Tuning a nanobody against Galdieria thioredoxin

The target is thioredoxin from Galdieria, a member of a family of small redox proteins. The site spans its active-site loop and the neighbouring loops and helices, and the binder is a 121-residue nanobody. All structures and binding effects here are computed rather than measured, so they may be mistaken.

Target sequence: MAITLTTAEDFEKVVLSESLVVVEFFAEWCSPCQKMEKFLEDLMKDSKYTDKKILFYRINVDTLPGIAKMVGIGAIPTFVCYRDNRKLDESVGASKSSLKKMLKKHM

Starting nanobody: QVQLVESGGGLVQAGDSLRLSCAASGLTSLIDVMGWFRQAPGREREFVASITKSGSIKYGTDSVKGRFAISRDNAKNTMYLQMNSLKPEDTAVYYCAAGVLLNDDTMKTYWGQGTQVTVSS

Computed backbone of the complex, before any changes:
Amino acid sequence: MAITLTTAEDFEKVVLSESLVVVEFFAEWCSPCQKMEKFLEDLMKDSKYTDKKILFYRINVDTLPGIAKMVGIGAIPTFVCYRDNRKLDESVGASKSSLKKMLKKHM
Amino acid sequence: QVQLVESGGGLVQAGDSLRLSCAASGLTSLIDVMGWFRQAPGREREFVASITKSGSIKYGTDSVKGRFAISRDNAKNTMYLQMNSLKPEDTAVYYCAAGVLLNDDTMKTYWGQGTQVTVSS
């Protein structure tokens, strides 16, 4: 399971990485978010993605609403990828294909 | 648009019960899930419980399981939180929230203004 970031400071630190960082903005009661859980677990075990050193994190928009507002999250789930403190792309919604396309594009 | 109005908060003693209500209005047919959150002073907002239109329930922490019961009256677009055996650590502002599915793959959350629950020892 991806690491859930619990502070704004942790978010600010992880997006500085030279590796591709993917942050899922989610909520625990969100059914579309729940549909993605197994898929993300499988991605994080798949050598195709682990060999590329893609880092996965989660932010609960209900506990850290300030970060969600700063990033401009309007609907969940939303996956945002970062490298070197720059937002590279986002994938809005529980779309497995959209997320894979985003990862392929930037990994 | 969905509007949410909480009621039922107040000051009680440890061991007492309270029942919170949340009335939804607006485009209520789009609501998929409703829930309760709470925020104590100096703490982050935490998930308490949720209930879907079909009646599927989730509770946030073990400390509320067995003491709190969430329910929903879909005909009245009203959600309830029965809080029993209240403890001082339950003191918080309680927020009603509704999750609206924009499509099968996305949800947007609407929030009430909150109702204060204070439990004195």

Numbering runs sequentially along each chain, not by an antibody scheme. At the start, several binder side chains surround target Trp29, while the CDR3 loop hydrogen-bonds to the backbone of target Ile76 and Ala94. Each mutant is built on and compared with the working design, the best so far, and its mutations are kept only if it improves on it.

1. Changing CDR3 lysine 108 to leucine is predicted to be neutral. Lysine only grazes target Gly74, while leucine rests against target Ala75, a small nonpolar contact that apparently adds little.

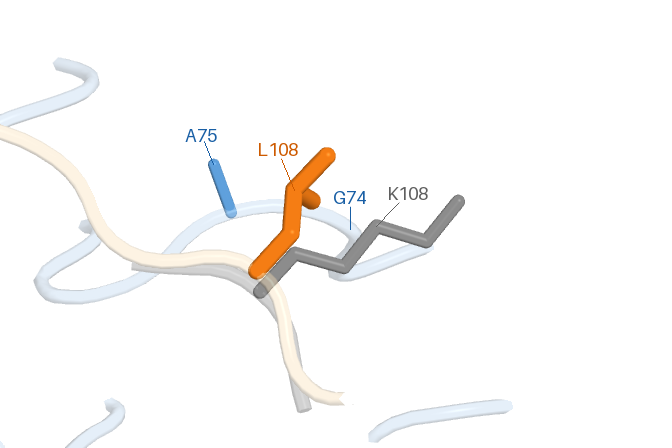
Lysine 108 to leucine near target Gly74 and Ala75, with the old side chain gray, the new one orange and target residues blue. These views use one predicted model apiece and draw its polar contacts as dashes; the text follows the consensus of the predictions, so the two can differ.

2. This mutant combines valine 33 to aspartate (CDR1), lysine 58 to asparagine (CDR2) and methionine 107 to valine (CDR3). Predicted affinity falls sharply, and no reliable complex emerges. Val33 lay against target Trp29, and Met107 against target Trp29, Cys30, Pro32 and Ile76. Adding charge or shortening a side chain could spoil this nonpolar packing, but no single mutation can be blamed.

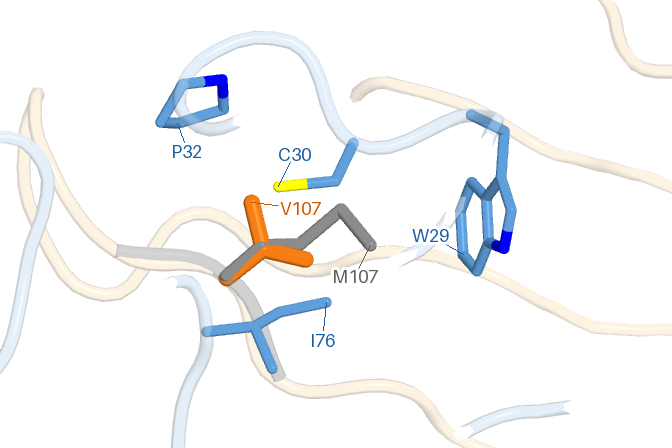
Methionine 107 to valine, with target Trp29, Cys30, Pro32 and Ile76.

3. Methionine 107 to phenylalanine is predicted to strengthen binding. The ring meets the same four target residues and keeps the backbone hydrogen bond to Ile76, so the gain probably comes from a broad, rigid side chain fitting this hydrophobic patch better. Phe107 joins the working design.

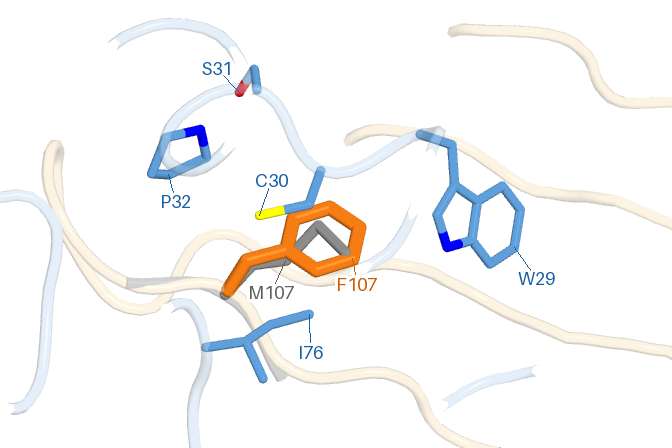
Methionine 107 to phenylalanine, with target Trp29, Cys30, Pro32 and Ile76.

4. With phenylalanine 107 changed to leucine, the nanobody is predicted to bind worse. Leucine still touches target Cys30, Pro32 and Ile76 but misses Trp29, and a new hydrogen bond from binder Lys58 to the backbone of target Glu28 does not compensate. Hydrophobicity alone seems insufficient here.

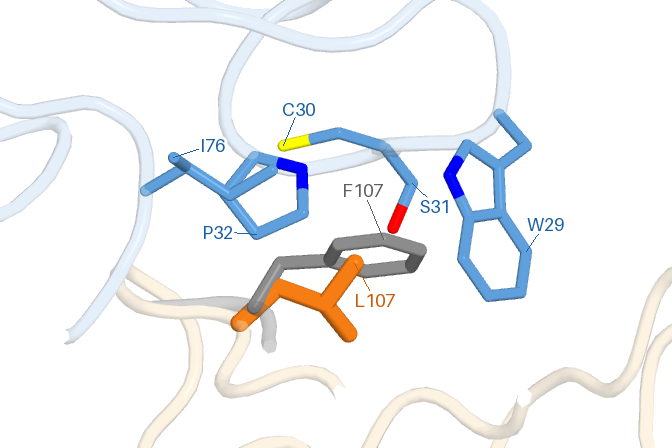
Phenylalanine 107 to leucine, with target Trp29, Cys30, Pro32 and Ile76.

5. Glycine 35 to serine, in CDR1, lowers predicted affinity. Glycine brushes target Trp29, and serine finds no lasting partner. Its short polar side chain may bring a cost with nothing in return.

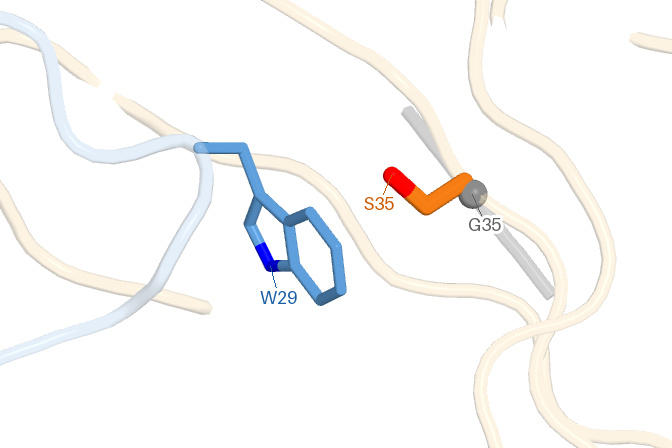
Glycine 35 to serine beside target Trp29.

6. Lengthening CDR3 aspartate 105 to glutamate leaves predicted binding about the same. The salt bridge to target Lys35 disappears, as does binder Asp104's hydrogen bond to that lysine. Glutamate keeps the backbone bond to target Ala94 and extends the packing from Gly93 and Ala94 to Ser95.

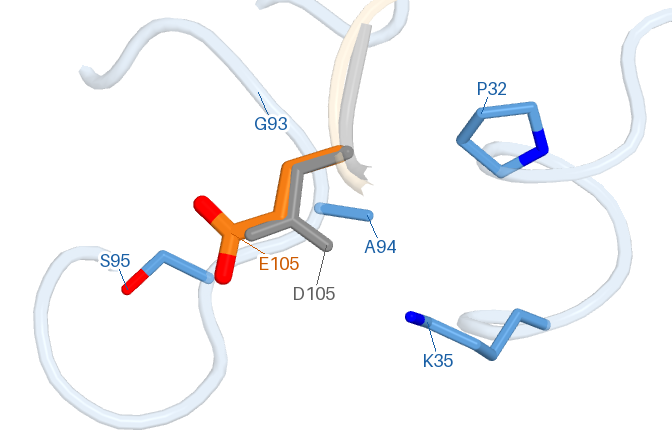
Aspartate 105 to glutamate, with target Lys35, Gly93, Ala94 and Ser95.

7. Serine 50 to tryptophan, in CDR2, is predicted to make little difference. The large ring touches target Glu28 as well as Trp29, which serine already reached. There is room for bulk here, but no evident reward.

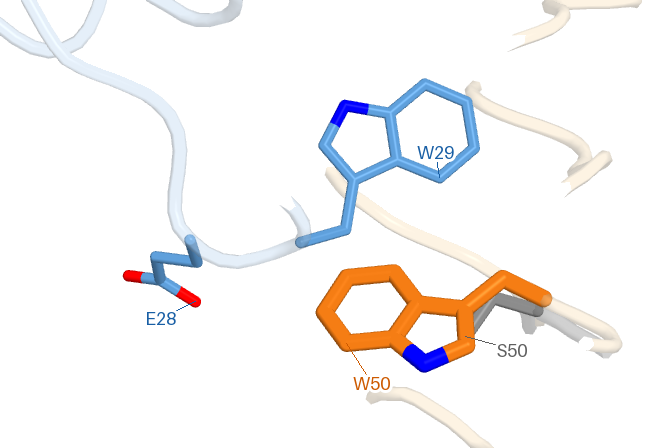
Serine 50 to tryptophan, with target Glu28 and Trp29.

8. Aspartate 105 to isoleucine scores level with the working design in predicted binding. Both links to target Lys35 go again, while the packing on Gly93 and Ala94 and the backbone bond to Ala94 remain. That backbone bond needs no particular side chain, which may explain the tolerance.

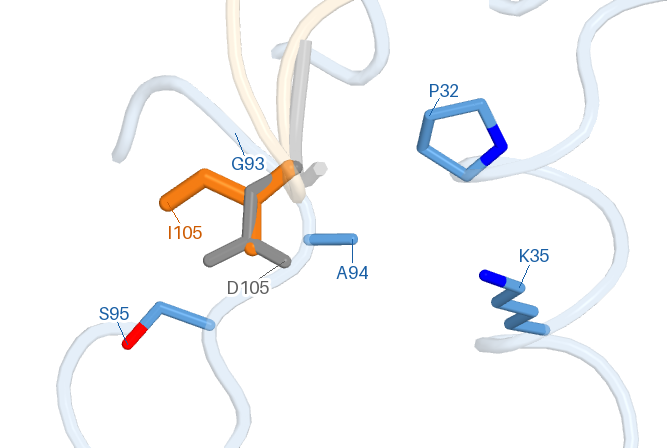
Aspartate 105 to isoleucine, with target Lys35, Gly93 and Ala94.

9. Alanine 97 to serine, in CDR3, is predicted to be deleterious. Both residues touch target Trp29, so the contacts alone give no explanation. A hydroxyl may be less comfortable than a plain methyl beside that ring.

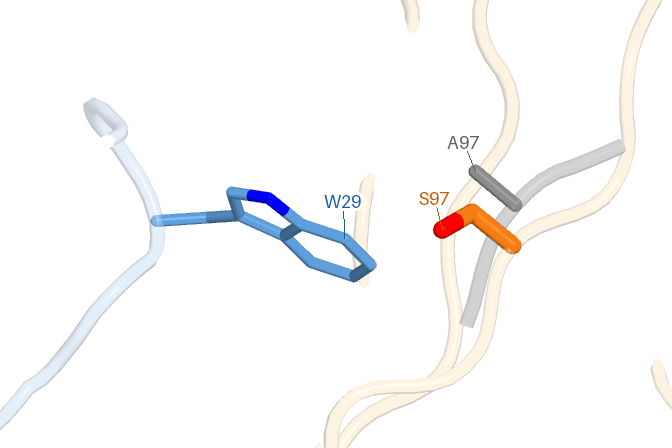
Alanine 97 to serine beside target Trp29.

10. This mutant combines aspartate 32 to tyrosine and glycine 35 to arginine in CDR1 with threonine 106 to leucine in CDR3. Predicted affinity rises, and the nanobody shifts on the target. Asp32 only skimmed target Ser31, whereas Tyr32 lies against Trp29. Arg35 also meets Trp29 and forms a salt bridge with target Asp62, and position 106 trades target Ala75 for Gly93. Binder Phe37 and Ala97 leave Trp29, while framework Phe37 and Arg45 settle on target Pro65, bringing Arg45 near the like-charged target Lys69. The credit cannot be divided from this mutant alone, and all three mutations are carried forward.

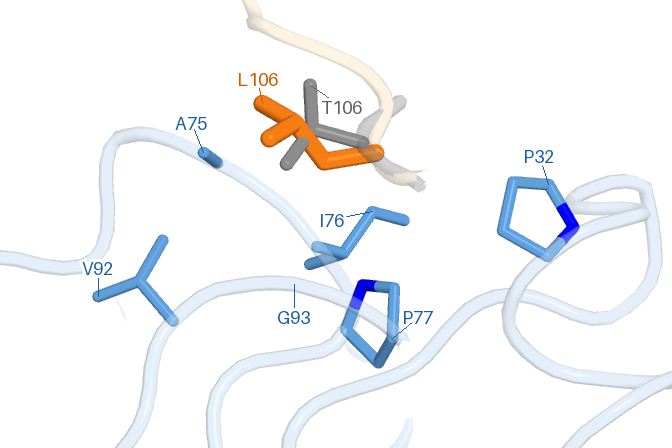
Threonine 106 to leucine, with target Ala75, Val92 and Gly93.

11. In this new background, phenylalanine 107 to leucine is predicted to weaken binding greatly. Both side chains touch target Trp29, Cys30 and Pro32, and the backbone bond to Ile76 survives. The partners do not explain the drop, though leucine may cover them less fully than a flat ring does.

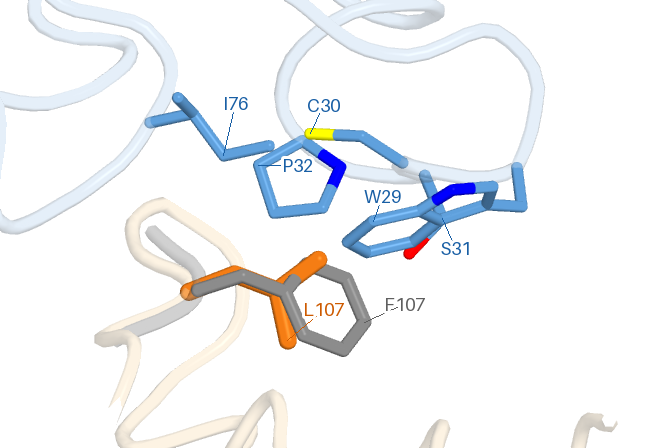
Phenylalanine 107 to leucine, with target Trp29, Cys30, Pro32 and Ile76.

12. Lysine 58 to phenylalanine sends predicted affinity far down. Lys58 now forms a salt bridge with target Glu28, whereas the ring makes only glancing contact with Glu28 and Trp29. Losing the charge pair is the likely cause.

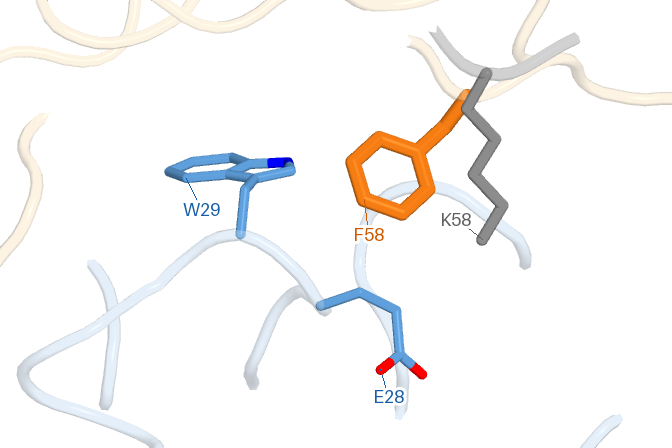
Lysine 58 to phenylalanine, with target Glu28 and Trp29.

13. Arginine 35 to isoleucine, CDR3 aspartate 104 to isoleucine and phenylalanine 107 to tyrosine are together predicted to bind much worse, with no dependable pose. Isoleucine cannot make the salt bridge to target Asp62, and tyrosine brings a hydroxyl to a nonpolar patch. Asp104 only grazed target Pro32 and Lys35. The individual effects cannot be separated.

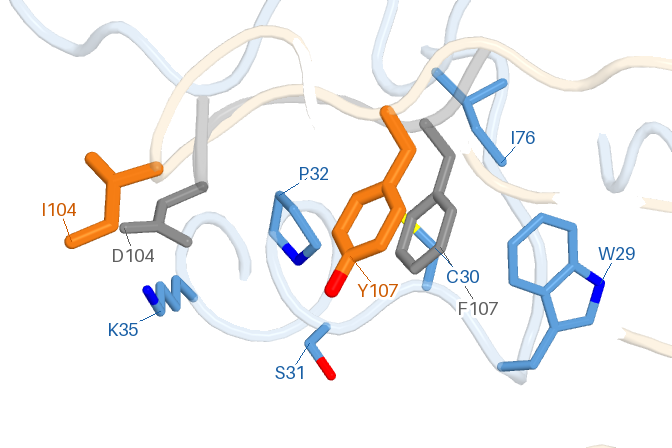
Phenylalanine 107 to tyrosine and aspartate 104 to isoleucine, with target Trp29, Cys30, Pro32 and Lys35.

14. Arginine 35 to serine on its own is predicted to be strongly deleterious. Serine touches target Trp29, but the salt bridge to Asp62 is gone and the nanobody slides. Binder Phe37 and Ala97 return to Trp29, Tyr32 leaves it, and the framework lets go of target Pro65. This suggests that Arg35 holds the shifted pose in place.

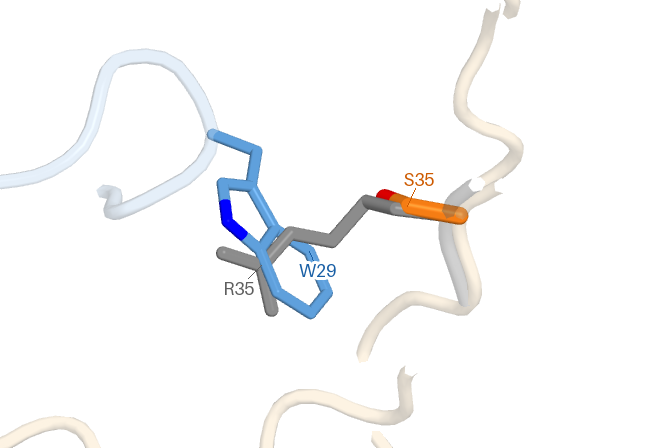
Arginine 35 to serine beside target Trp29, with the old binder laid onto the new pose.

15. Valine 33 to leucine causes a large fall in predicted affinity. Valine sits against target Trp29, and with leucine no credible complex is found. Both are hydrophobic, so the problem is probably size or shape.

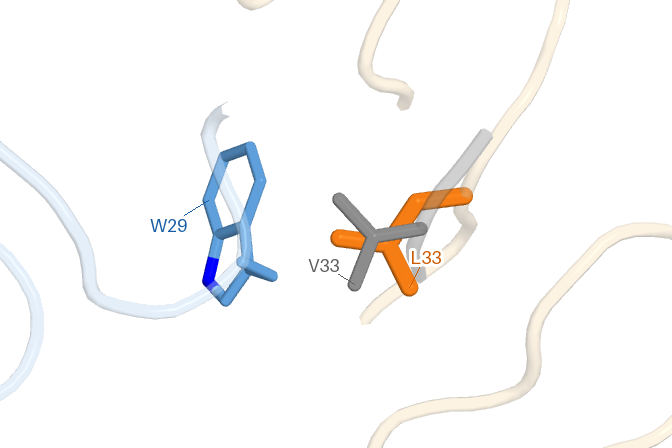
Valine 33 to leucine beside target Trp29.

16. A mutant carrying arginine 35 to phenylalanine, aspartate 104 to glycine and aspartate 105 to glycine scores far below the working design in predicted binding. Its pose is too uncertain to read. Phenylalanine cannot pair with target Asp62, and two glycines could loosen the loop that bonds to target Ala94, so either or both may be responsible.

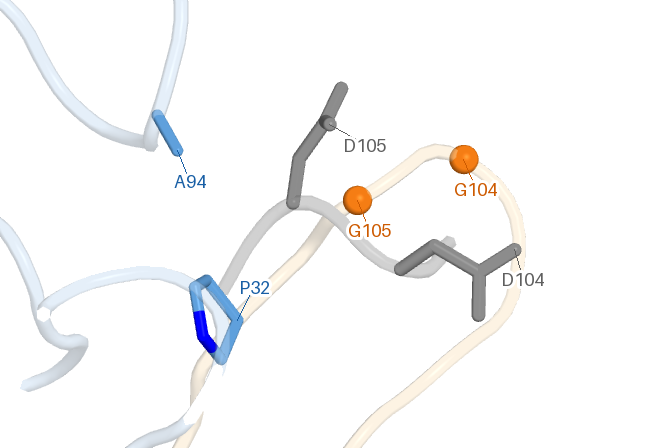
Aspartates 104 and 105 to glycine near target Pro32 and Ala94, with the mutant laid onto the earlier design's pose.

17. Aspartate 104 to asparagine is predicted to be neutral. Either residue only skims target Pro32 and Lys35, so the charge seems dispensable. Binder Asp105 picks up contact with target Gly93 and another hydrogen bond to the Ala94 backbone, without evident benefit.

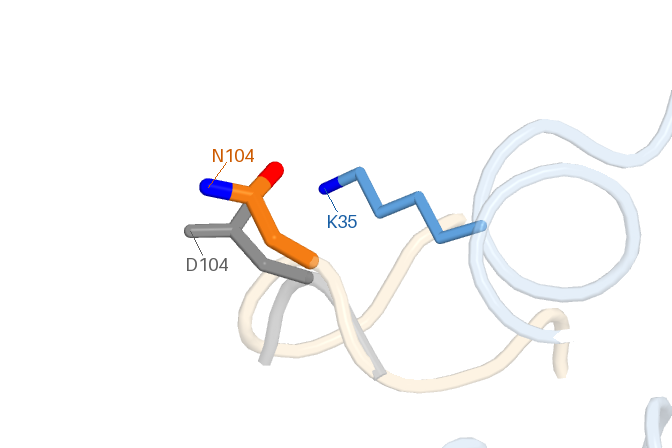
Aspartate 104 to asparagine near target Lys35.

18. Glycine 99 to serine, in CDR3, is predicted to be beneficial. Glycine hardly reaches target Trp29, while serine packs against it, although binder Phe37 loses contact with target Asp62. The small side chain plausibly fills a gap and may steady the loop. Ser99 enters the working design.

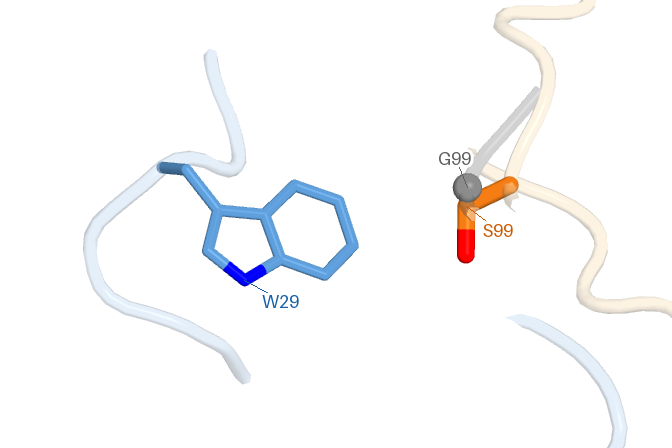
Glycine 99 to serine beside target Trp29.

19. With arginine 35 changed to tyrosine, predicted affinity falls steeply. Tyrosine touches target Trp29 and Asp62 and hydrogen-bonds to the latter, but this apparently cannot replace a salt bridge. Binder Lys58 also loses its pairing with target Glu28, and binder Phe47 and Leu101 come away from target Asp62 and Pro32, respectively.

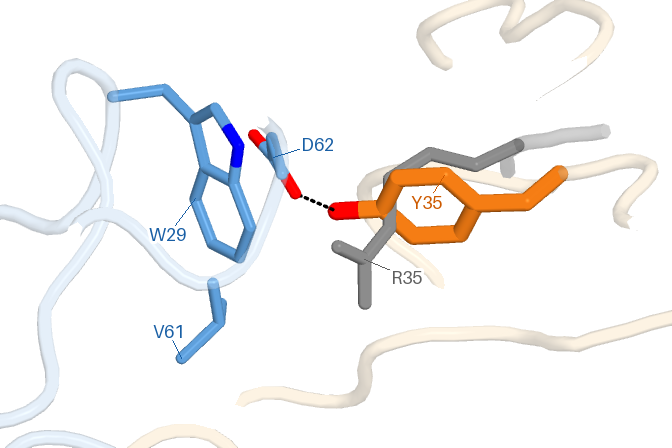
Arginine 35 to tyrosine, with target Trp29, Val61 and Asp62.

The best design is mutant 18, which differs from the start by Tyr32, Arg35, Ser99, Leu106 and Phe107. It is predicted to bind far better than the starting nanobody, with a confidently modelled interface.

Final sequence: QVQLVESGGGLVQAGDSLRLSCAASGLTSLIYVMRWFRQAPGREREFVASITKSGSIKYGTDSVKGRFAISRDNAKNTMYLQMNSLKPEDTAVYYCAASVLLNDDLFKTYWGQGTQVTVSS

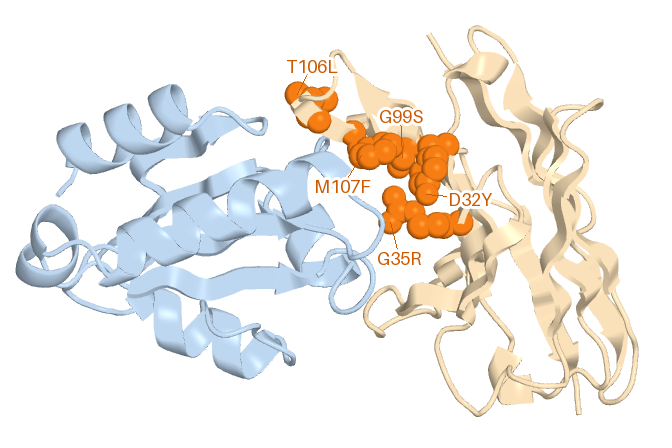
The final complex, with the target pale blue, the binder pale orange and side chains that differ from the start as orange spheres.

The predictions favor a binder that fits closely around target Trp29, here using Tyr32, a compact Val33 and a small Ser99. They favor phenylalanine at binder position 107, over methionine or leucine, to cover target Trp29, Cys30 and Pro32. They also favor long, positive side chains facing the target's acids: Arg35 for Asp62 and Lys58 for Glu28. CDR3 adds backbone hydrogen bonds to target Gly74, Ile76 and Ala94, while binder positions 50, 104, 105 and 108 accept the single substitutions tried without predicted gain. The changes to avoid are removing either positive charge, putting leucine at binder position 33 or 107 and, at least in the earlier pose, putting serine at 97.